Designing a minibinder against a putative CBS-domain protein

The binder covers a largely hydrophobic patch on a putative CBS-domain protein from Octadecabacter arcticus. Two target helices and a short loop form this surface, with charged side chains around its edge. All structures and binding outcomes described here are computed predictions, not measurements.

Target sequence: MVGQLTLSETDSVSFAIRVFSKGTSGLLAVVDEARKLIGLLSERDIIRALAEDGRGIVEWPVSRVMKRELSVATQDTYCTDTLLLMIEKHFRHMPVVDDDGTFIACVDALQVAYAKISEMTDSNRKLMRLMAVFTDQVIDIATSDSIETIRAMFAEKDWVSAVVKDDQKVVGFITADELLRFSCRIRAL

Starting binder, 66 residues: SFEELFSNPFVVKFLKEILEAIAKRRKVDIDSEKGKKILTEILKIVFGDPSPEMVEEVFEKIREML

Backbone model:
């Protein structure tokens, strides 16, 4: 099963730059071979390292640049509690792990806020956990689907992400935020 | 635009609830300059840097719900 793109600690900074340049999130989780979360790497971390150490850093492993002291949430953490922590700590992103420390995804403050606001529009309002951001709103798309078909799928439901398939083989995924960056119609929500 | 967002009463209600929760934790009166500073922090983290004019407008909408 394909999750959010992650780095290993030995991946080069140049590889990370290439991933960031493709219009993904501005933050990547770094995991070990058991997929346990061990660090976070942001575009700003790379910029800081360039300013301090020059262009040679592009050959470094990401482990030399990444943040190691992390605040994390679990999939059972309530969206409101997550958002309060992010505001108090001035974090715009929060890594989410399972009970074993296995990386699930990073959420940004807007995603968590959107989930909370959606909860508030329901007349039978219930507390939302972060798992609702990820697990019940995944749609399968094929590499052959047109952007117009994909937009129609997202317009019909409150999707968070999509799994990209080619002949039933999972080859990638797209978050709603990534799709919004490609279409102004979707961002108007 | 921020104007479109803050015309949505559920967005304003969301902001009020978050402001109330943080103000309670910090023992701050919502209807105060400290409360307005907390609202600025919330807007900055969630939506990006707000103008002072937008903070005032949103703060007034929240005060009307108190």
């Amino acid at each position: 099963m394909v999750g959010q793109l992650t780095l290993s600690e030995t991946d080069s900074v140049s590889f990370a730059i290439r991933v960031f340049s493709k219009g993904t999130s501005g933050l990547l989780a770094v995991v070990d071979e058991a997929r346990k979360l061990i660090g976070l790497l942001s575009e700003r971390d790379i910029i800081r390292a360039l300013a301090e150490d020059g262009r040679g850093i592009v050959e470094w492993p990401v482990s030399r640049v990444m943040k190691r002291e992390l605040s994390v949430a679990t999939q059972d953490t309530y969206c409101t509690d997550t958002l309060l922590l992010m505001i108090e700590k001035h974090f715009r992103h929060m890594p989410v792990v399972d009970d074993d420390g296995t990386f699930i995804a990073c959420v940004d403050a807007l995603q968590v806020a959107y989930a909370k606001i959606s909860e508030m529009t329901d007349s039978n309002r219930k507390l939302m956990r972060l798992m609702a951001v990820f697990t019940d709103q995944v749609i399968d798309i094929a590499t052959s689907d047109s952007i117009e078909t994909i937009r129609a799928m997202f317009a019909e439901k409150d999707w968070v992400s999509a799994v990209v398939k080619d002949d039933q083989k999972v080859v990638g995924f797209i978050t709603a935020d990534e799709l919004l960056r490609f279409s102004c119609r979707i961002r108007a929500l | 635009s921020f104007e479109e967002l803050f015309s949505n009463p559920f967005v304003v209600k969301f902001l009020k609830e978050i402001l109330e929760a943080i103000a309670k934790r910090r023992k701050v009166d919502i209807d105060s300059e400290k409360g307005k500073k907390i609202l600025t922090e919330i807007l900055k983290i969630v939506f990006g840097d707000p103008s002072p004019e937008m903070v005032e407008e949103v703060f007034e909408k929240i005060r009307e719900m108190l």

The binder meets the target with its second helix (including positions 10 to 26) and its third (including 41 to 47). Each step changes the binder and is compared with the baseline, the best design so far.

Step 1 is R25->L + F47->L. Binder R25 has no steady contact, while F47 rests on target L110. The pair is predicted to impair binding severely, and no reliable pose emerges. A smaller side chain may cover L110 poorly, though either substitution could be responsible.

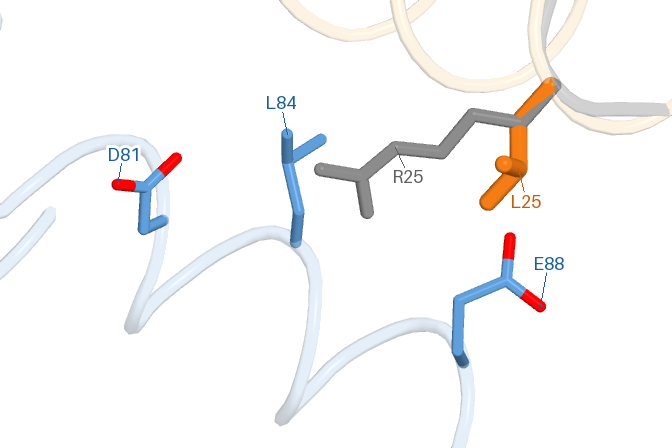
R25->L on the baseline pose near target D81, L84 and E88, with the old side chain gray, the new one orange and target residues blue. These views use one predicted model apiece and draw its polar contacts as dashes; the text goes by what most predictions agree on, which may be fewer bonds.

Step 2 makes E17->D + I45->L. E17 forms a salt bridge with target K116 and touches M120. I45 lies against target I87 and H90, and its backbone hydrogen-bonds to R92. This variant is predicted to bind worse, and its placement is uncertain. Both substitutions look conservative, but aspartate has less reach and leucine branches differently, so either could spoil the fit.

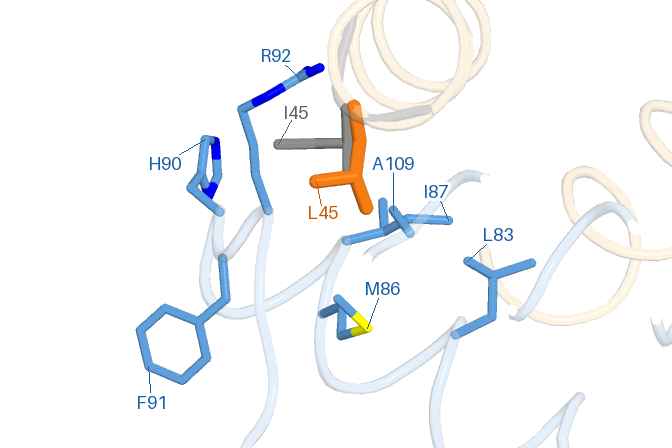
I45->L on the baseline pose, among target M86, I87, H90 and R92.

In step 3, R26->I + F47->Y alters the salt-bridge partner of target E88 and the ring on target L110. Binding is predicted to be far worse, with no dependable pose. Losing the charge pair or bringing a hydroxyl to a hydrophobic contact could each contribute.

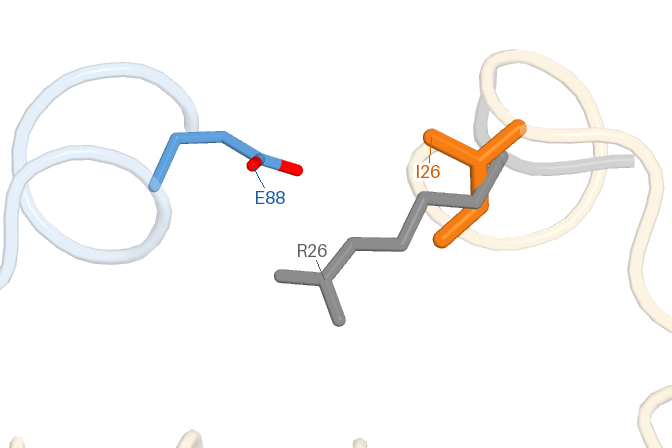
R26->I on the baseline pose, beside target E88.

Step 4 tries I18->T + I45->W. I18 sits on target L83 and L84, and I45 on I87 and H90. Together they are predicted to impair binding, and the complex is not confidently modelled. Threonine offers the leucines less nonpolar surface, and tryptophan may crowd the target's loop.

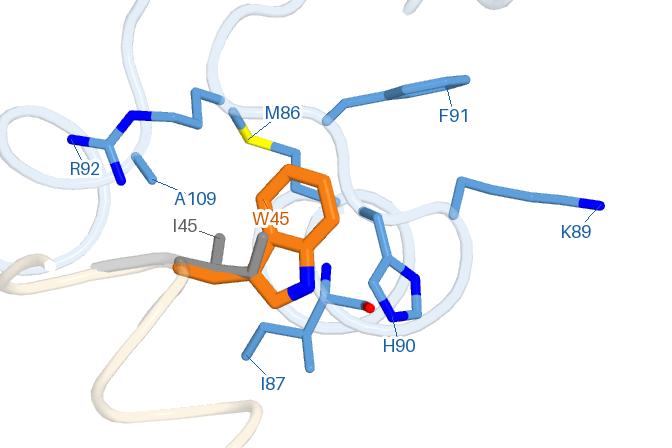
I45->W on the baseline pose, among target I87, H90, F91 and R92.

Step 5, V46->N, changes a residue that only grazes target L83, A109, L110 and A113. On its own, it is predicted to impair binding greatly, leaving no credible pose. Those neighbors are all nonpolar, so an amide would probably lose its water without finding hydrogen-bond partners. Light contact need not mean a tolerant position.

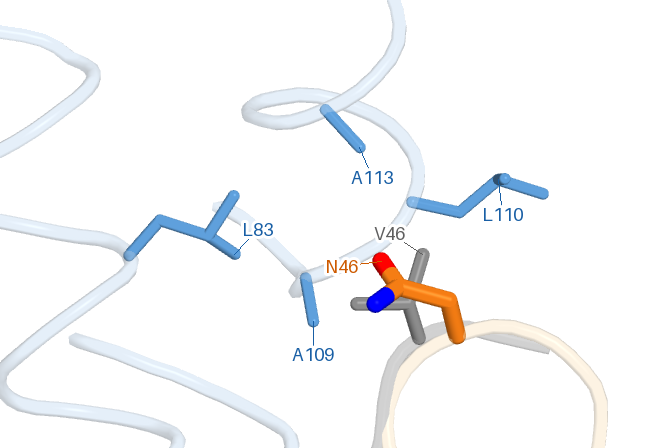
V46->N on the baseline pose, facing target L83, A109, L110 and A113.

Step 6 combines E17->R + K44->Q. E17 pairs with target K116, and the backbone of K44 hydrogen-bonds to target R92. The variant is predicted to bind much worse and finds no settled placement. Arginine may be repelled by K116, although the effect of Q44 cannot be separated out.

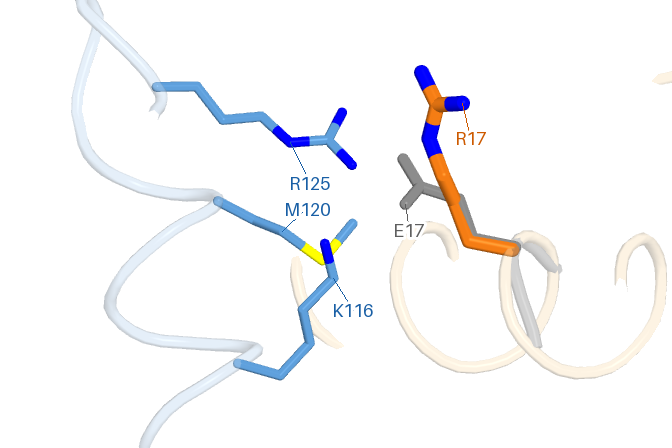
E17->R on the baseline pose, near target K116, M120 and R125.

Step 7 is R25->K + I45->D, changing one residue without steady contacts and one that leans on target I87 and H90. The pair is predicted to impair binding heavily, and the pose is unreliable. Aspartate is the likelier cause, since burying a charge against hydrophobic side chains is costly.

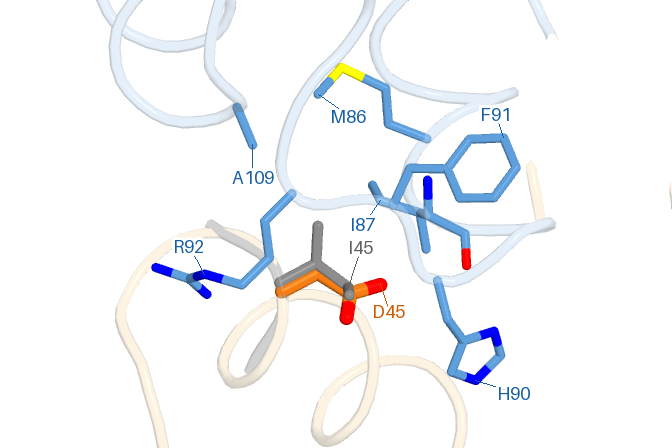
I45->D on the baseline pose, among target M86, I87, H90 and R92.

Step 8 introduces F2->R + I18->M. F2, in the binder's first helix, has no steady contact, while I18 touches target L83 and L84. This design is predicted to bind far better and becomes the baseline. R2 likewise makes no steady contact, and M18 keeps both leucines. Binder I45 gains target M86, while K13 leaves target M120 and the E17 salt bridge disappears. Flexible methionine may let the helices settle differently, but the contacts do not show which substitution earns the gain.

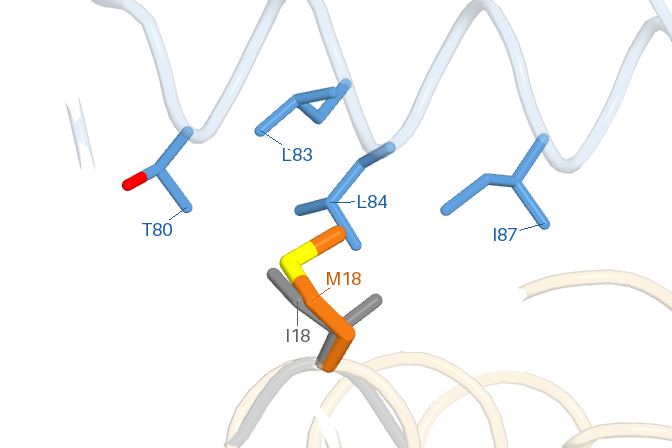
I18->M near target T80, L83, L84 and I87, with the old binder laid onto the new pose.

Step 9, F14->I, replaces a ring lying against target L83, A113, K116, I117 and M120. Isoleucine is predicted to impair binding sharply, with no trustworthy pose. Hydrophobicity alone seems insufficient here: the site probably needs the ring's size and flat shape.

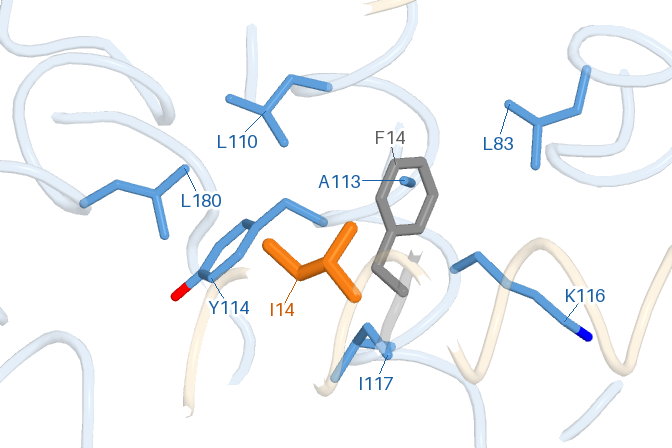
F14->I near target L83, A113, K116 and I117.

Step 10 makes V11->I at a position that brushes target I117. Binding is predicted to stay about the same, so V11 remains. I11 touches I117 just as lightly, and binder F10 loses target M120. The extra carbon apparently finds little to fill.

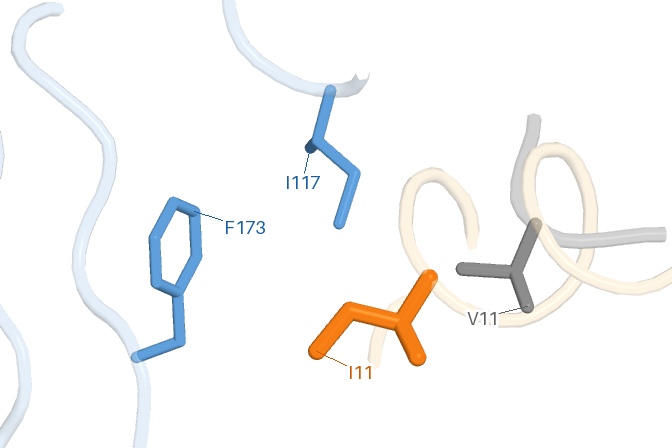
V11->I with target I117 and F173.

Step 11 pairs S1->D + M18->L. S1 has no steady contact, and M18 rests on target L83 and L84. With predicted binding essentially unchanged, the baseline stands. D1 grazes target R181, L18 retains only L84, and binder K13 regains target M120. Position 18 seems to accept more than one medium-sized hydrophobic residue.

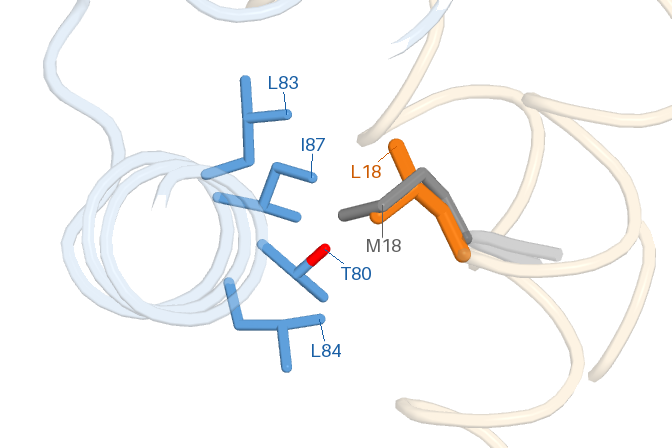
M18->L with target T80, L83, L84 and I87.

Step 12, E41->S, shortens a side chain that skims target I87 and H90. It is predicted to leave binding much as it was and is not kept. Serine makes the same light contacts, suggesting that the glutamate's charge contributes little.

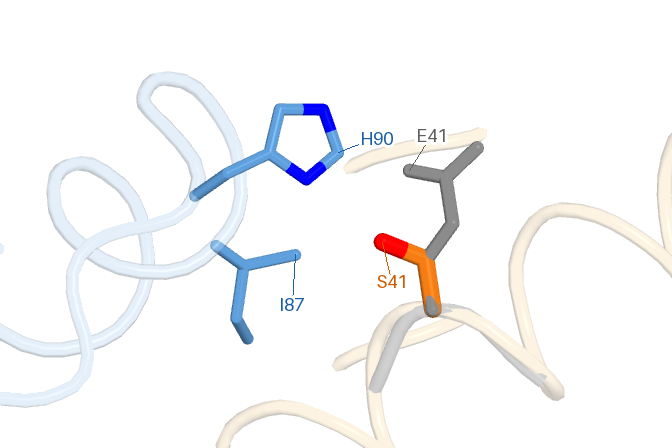
E41->S beside target I87 and H90.

Step 13 is S1->P + F14->W, changing the free terminal residue and the ring between target L83 and M120. The variant is predicted to bind far worse and has no convincing pose. Proline's share is unknown, but the tryptophan and isoleucine results together suggest a site fitted closely to phenylalanine.

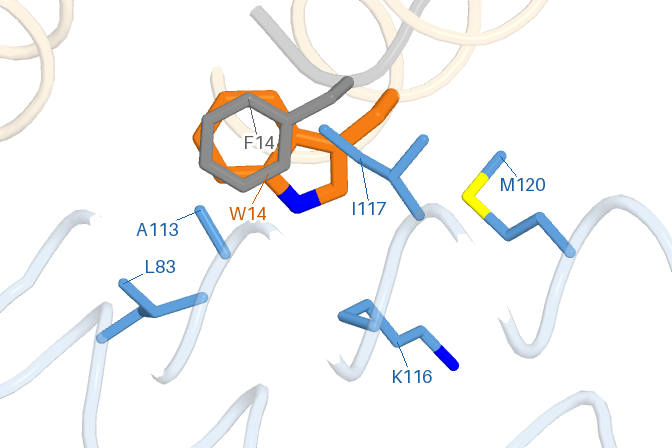
F14->W with target L83, A113, K116, I117 and M120.

Step 14 makes I22->R + R26->K. I22 touches target L84 and I87, while R26 has no steady contact in this baseline. These substitutions are predicted to impair binding. R22 lies against I87 and E88 but gives up L84, and K26 finds no steady partner. A nearby acid may not repay the cost of placing a charge on hydrophobic surface.

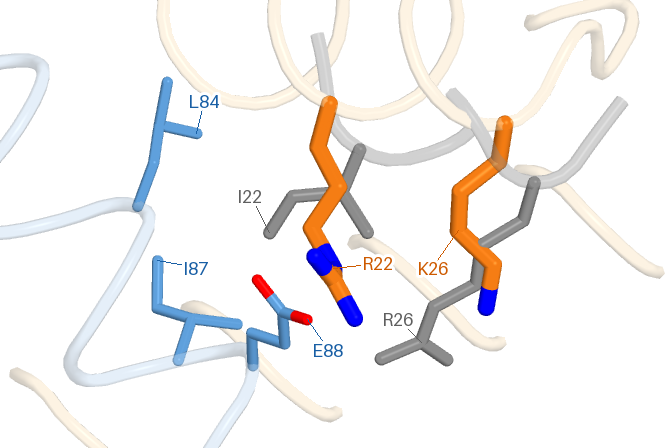
I22->R + R26->K near target L84, I87 and E88.

In step 15, V46->M lengthens a residue that now rests on target L110. The design is predicted to bind much worse. M46 contacts A113 instead, binder I45 loses target M86, and K13 regains target M120. Since asparagine also fares badly, this position appears to need a side chain that is both compact and nonpolar.

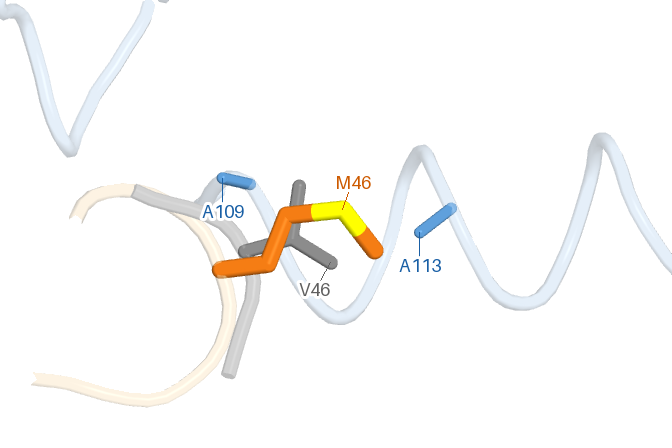
V46->M near target A109 and A113, with the old binder laid onto the new pose.

Step 16 combines F10->D + I22->V. F10 covers target M120 and T121, and I22 covers L84 and I87. The pair is predicted to improve binding and joins the baseline. D10 keeps only T121, and V22 only I87. Binder K13 returns to target M120, while the K44 backbone bond to target R92 is lost. These contacts do not explain the gain, and neither substitution is tested alone.

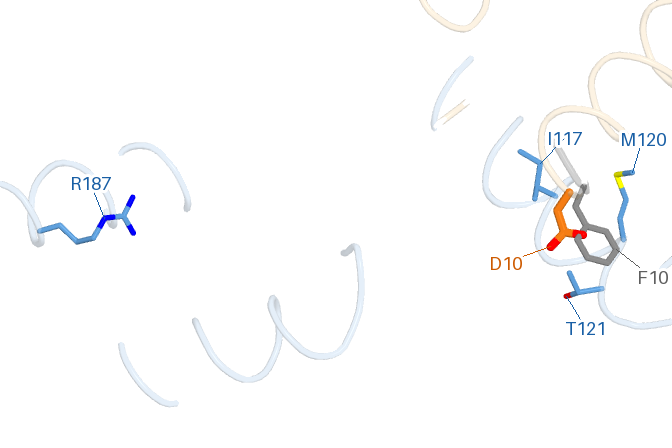
F10->D with target I117, M120, T121 and R187.

Step 17, A21->L, enlarges a small residue sitting on target L84. It is predicted to improve binding and is carried forward. L21 touches T80 and L84 only lightly, but binder E17 recovers its salt bridge with target K116. The benefit may therefore come from a small shift in how the helix sits.

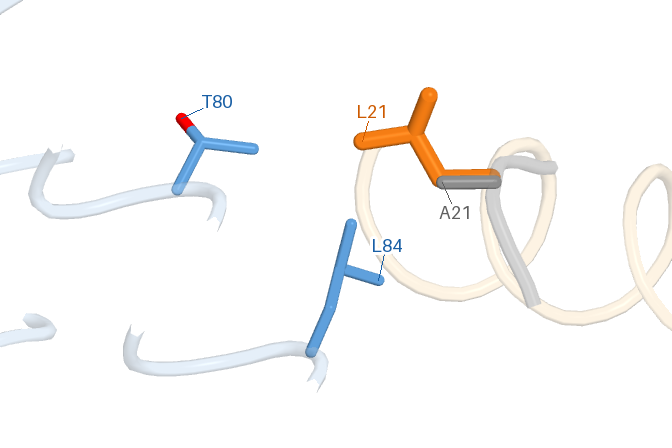
A21->L beside target T80 and L84.

The best design overall carries F2->R + F10->D + I18->M + A21->L + I22->V. It is predicted to bind far better than the starting binder, with a confidently modelled interface.

Final binder: SREELFSNPDVVKFLKEMLELVAKRRKVDIDSEKGKKILTEILKIVFGDPSPEMVEEVFEKIREML

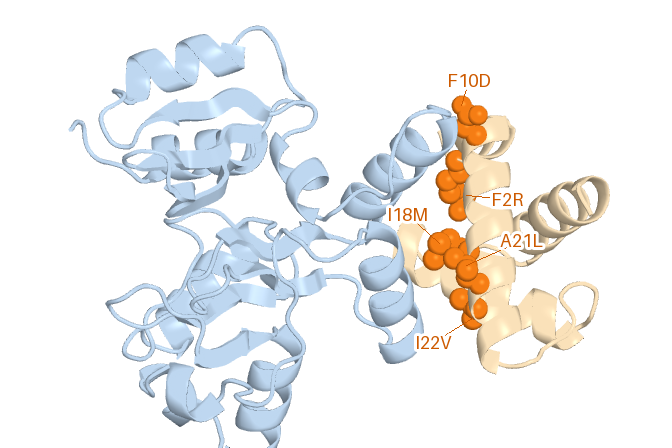
The final complex, with the target pale blue, the binder pale orange and side chains that differ from the start as orange spheres.

For this target, the predictions favor a closely fitted hydrophobic core. The clearest preferences are binder F14, against target L83, A113, K116, I117 and M120, and the compact V46, against target A109 and L110. The best design also keeps I45 against target M86, I87, H90 and F91, with its backbone bonded to R92, along with I42 on I87 and F47 on L110. The evidence for I45 and F47 comes only from paired substitutions, and I42 is untested.

Along the binder's second helix, the predictions favor methionine or leucine at 18, leucine over alanine at 21, and a modest nonpolar residue such as valine at 22. Polar residues suit the edge: D10 lies by target T121, and E17 complements target K116, although that salt bridge is not present in every improved design. The changes to avoid are resizing the ring at 14, adding length or polarity at 46 and, less certainly, placing charge at 22 or 45 or reversing it at 17.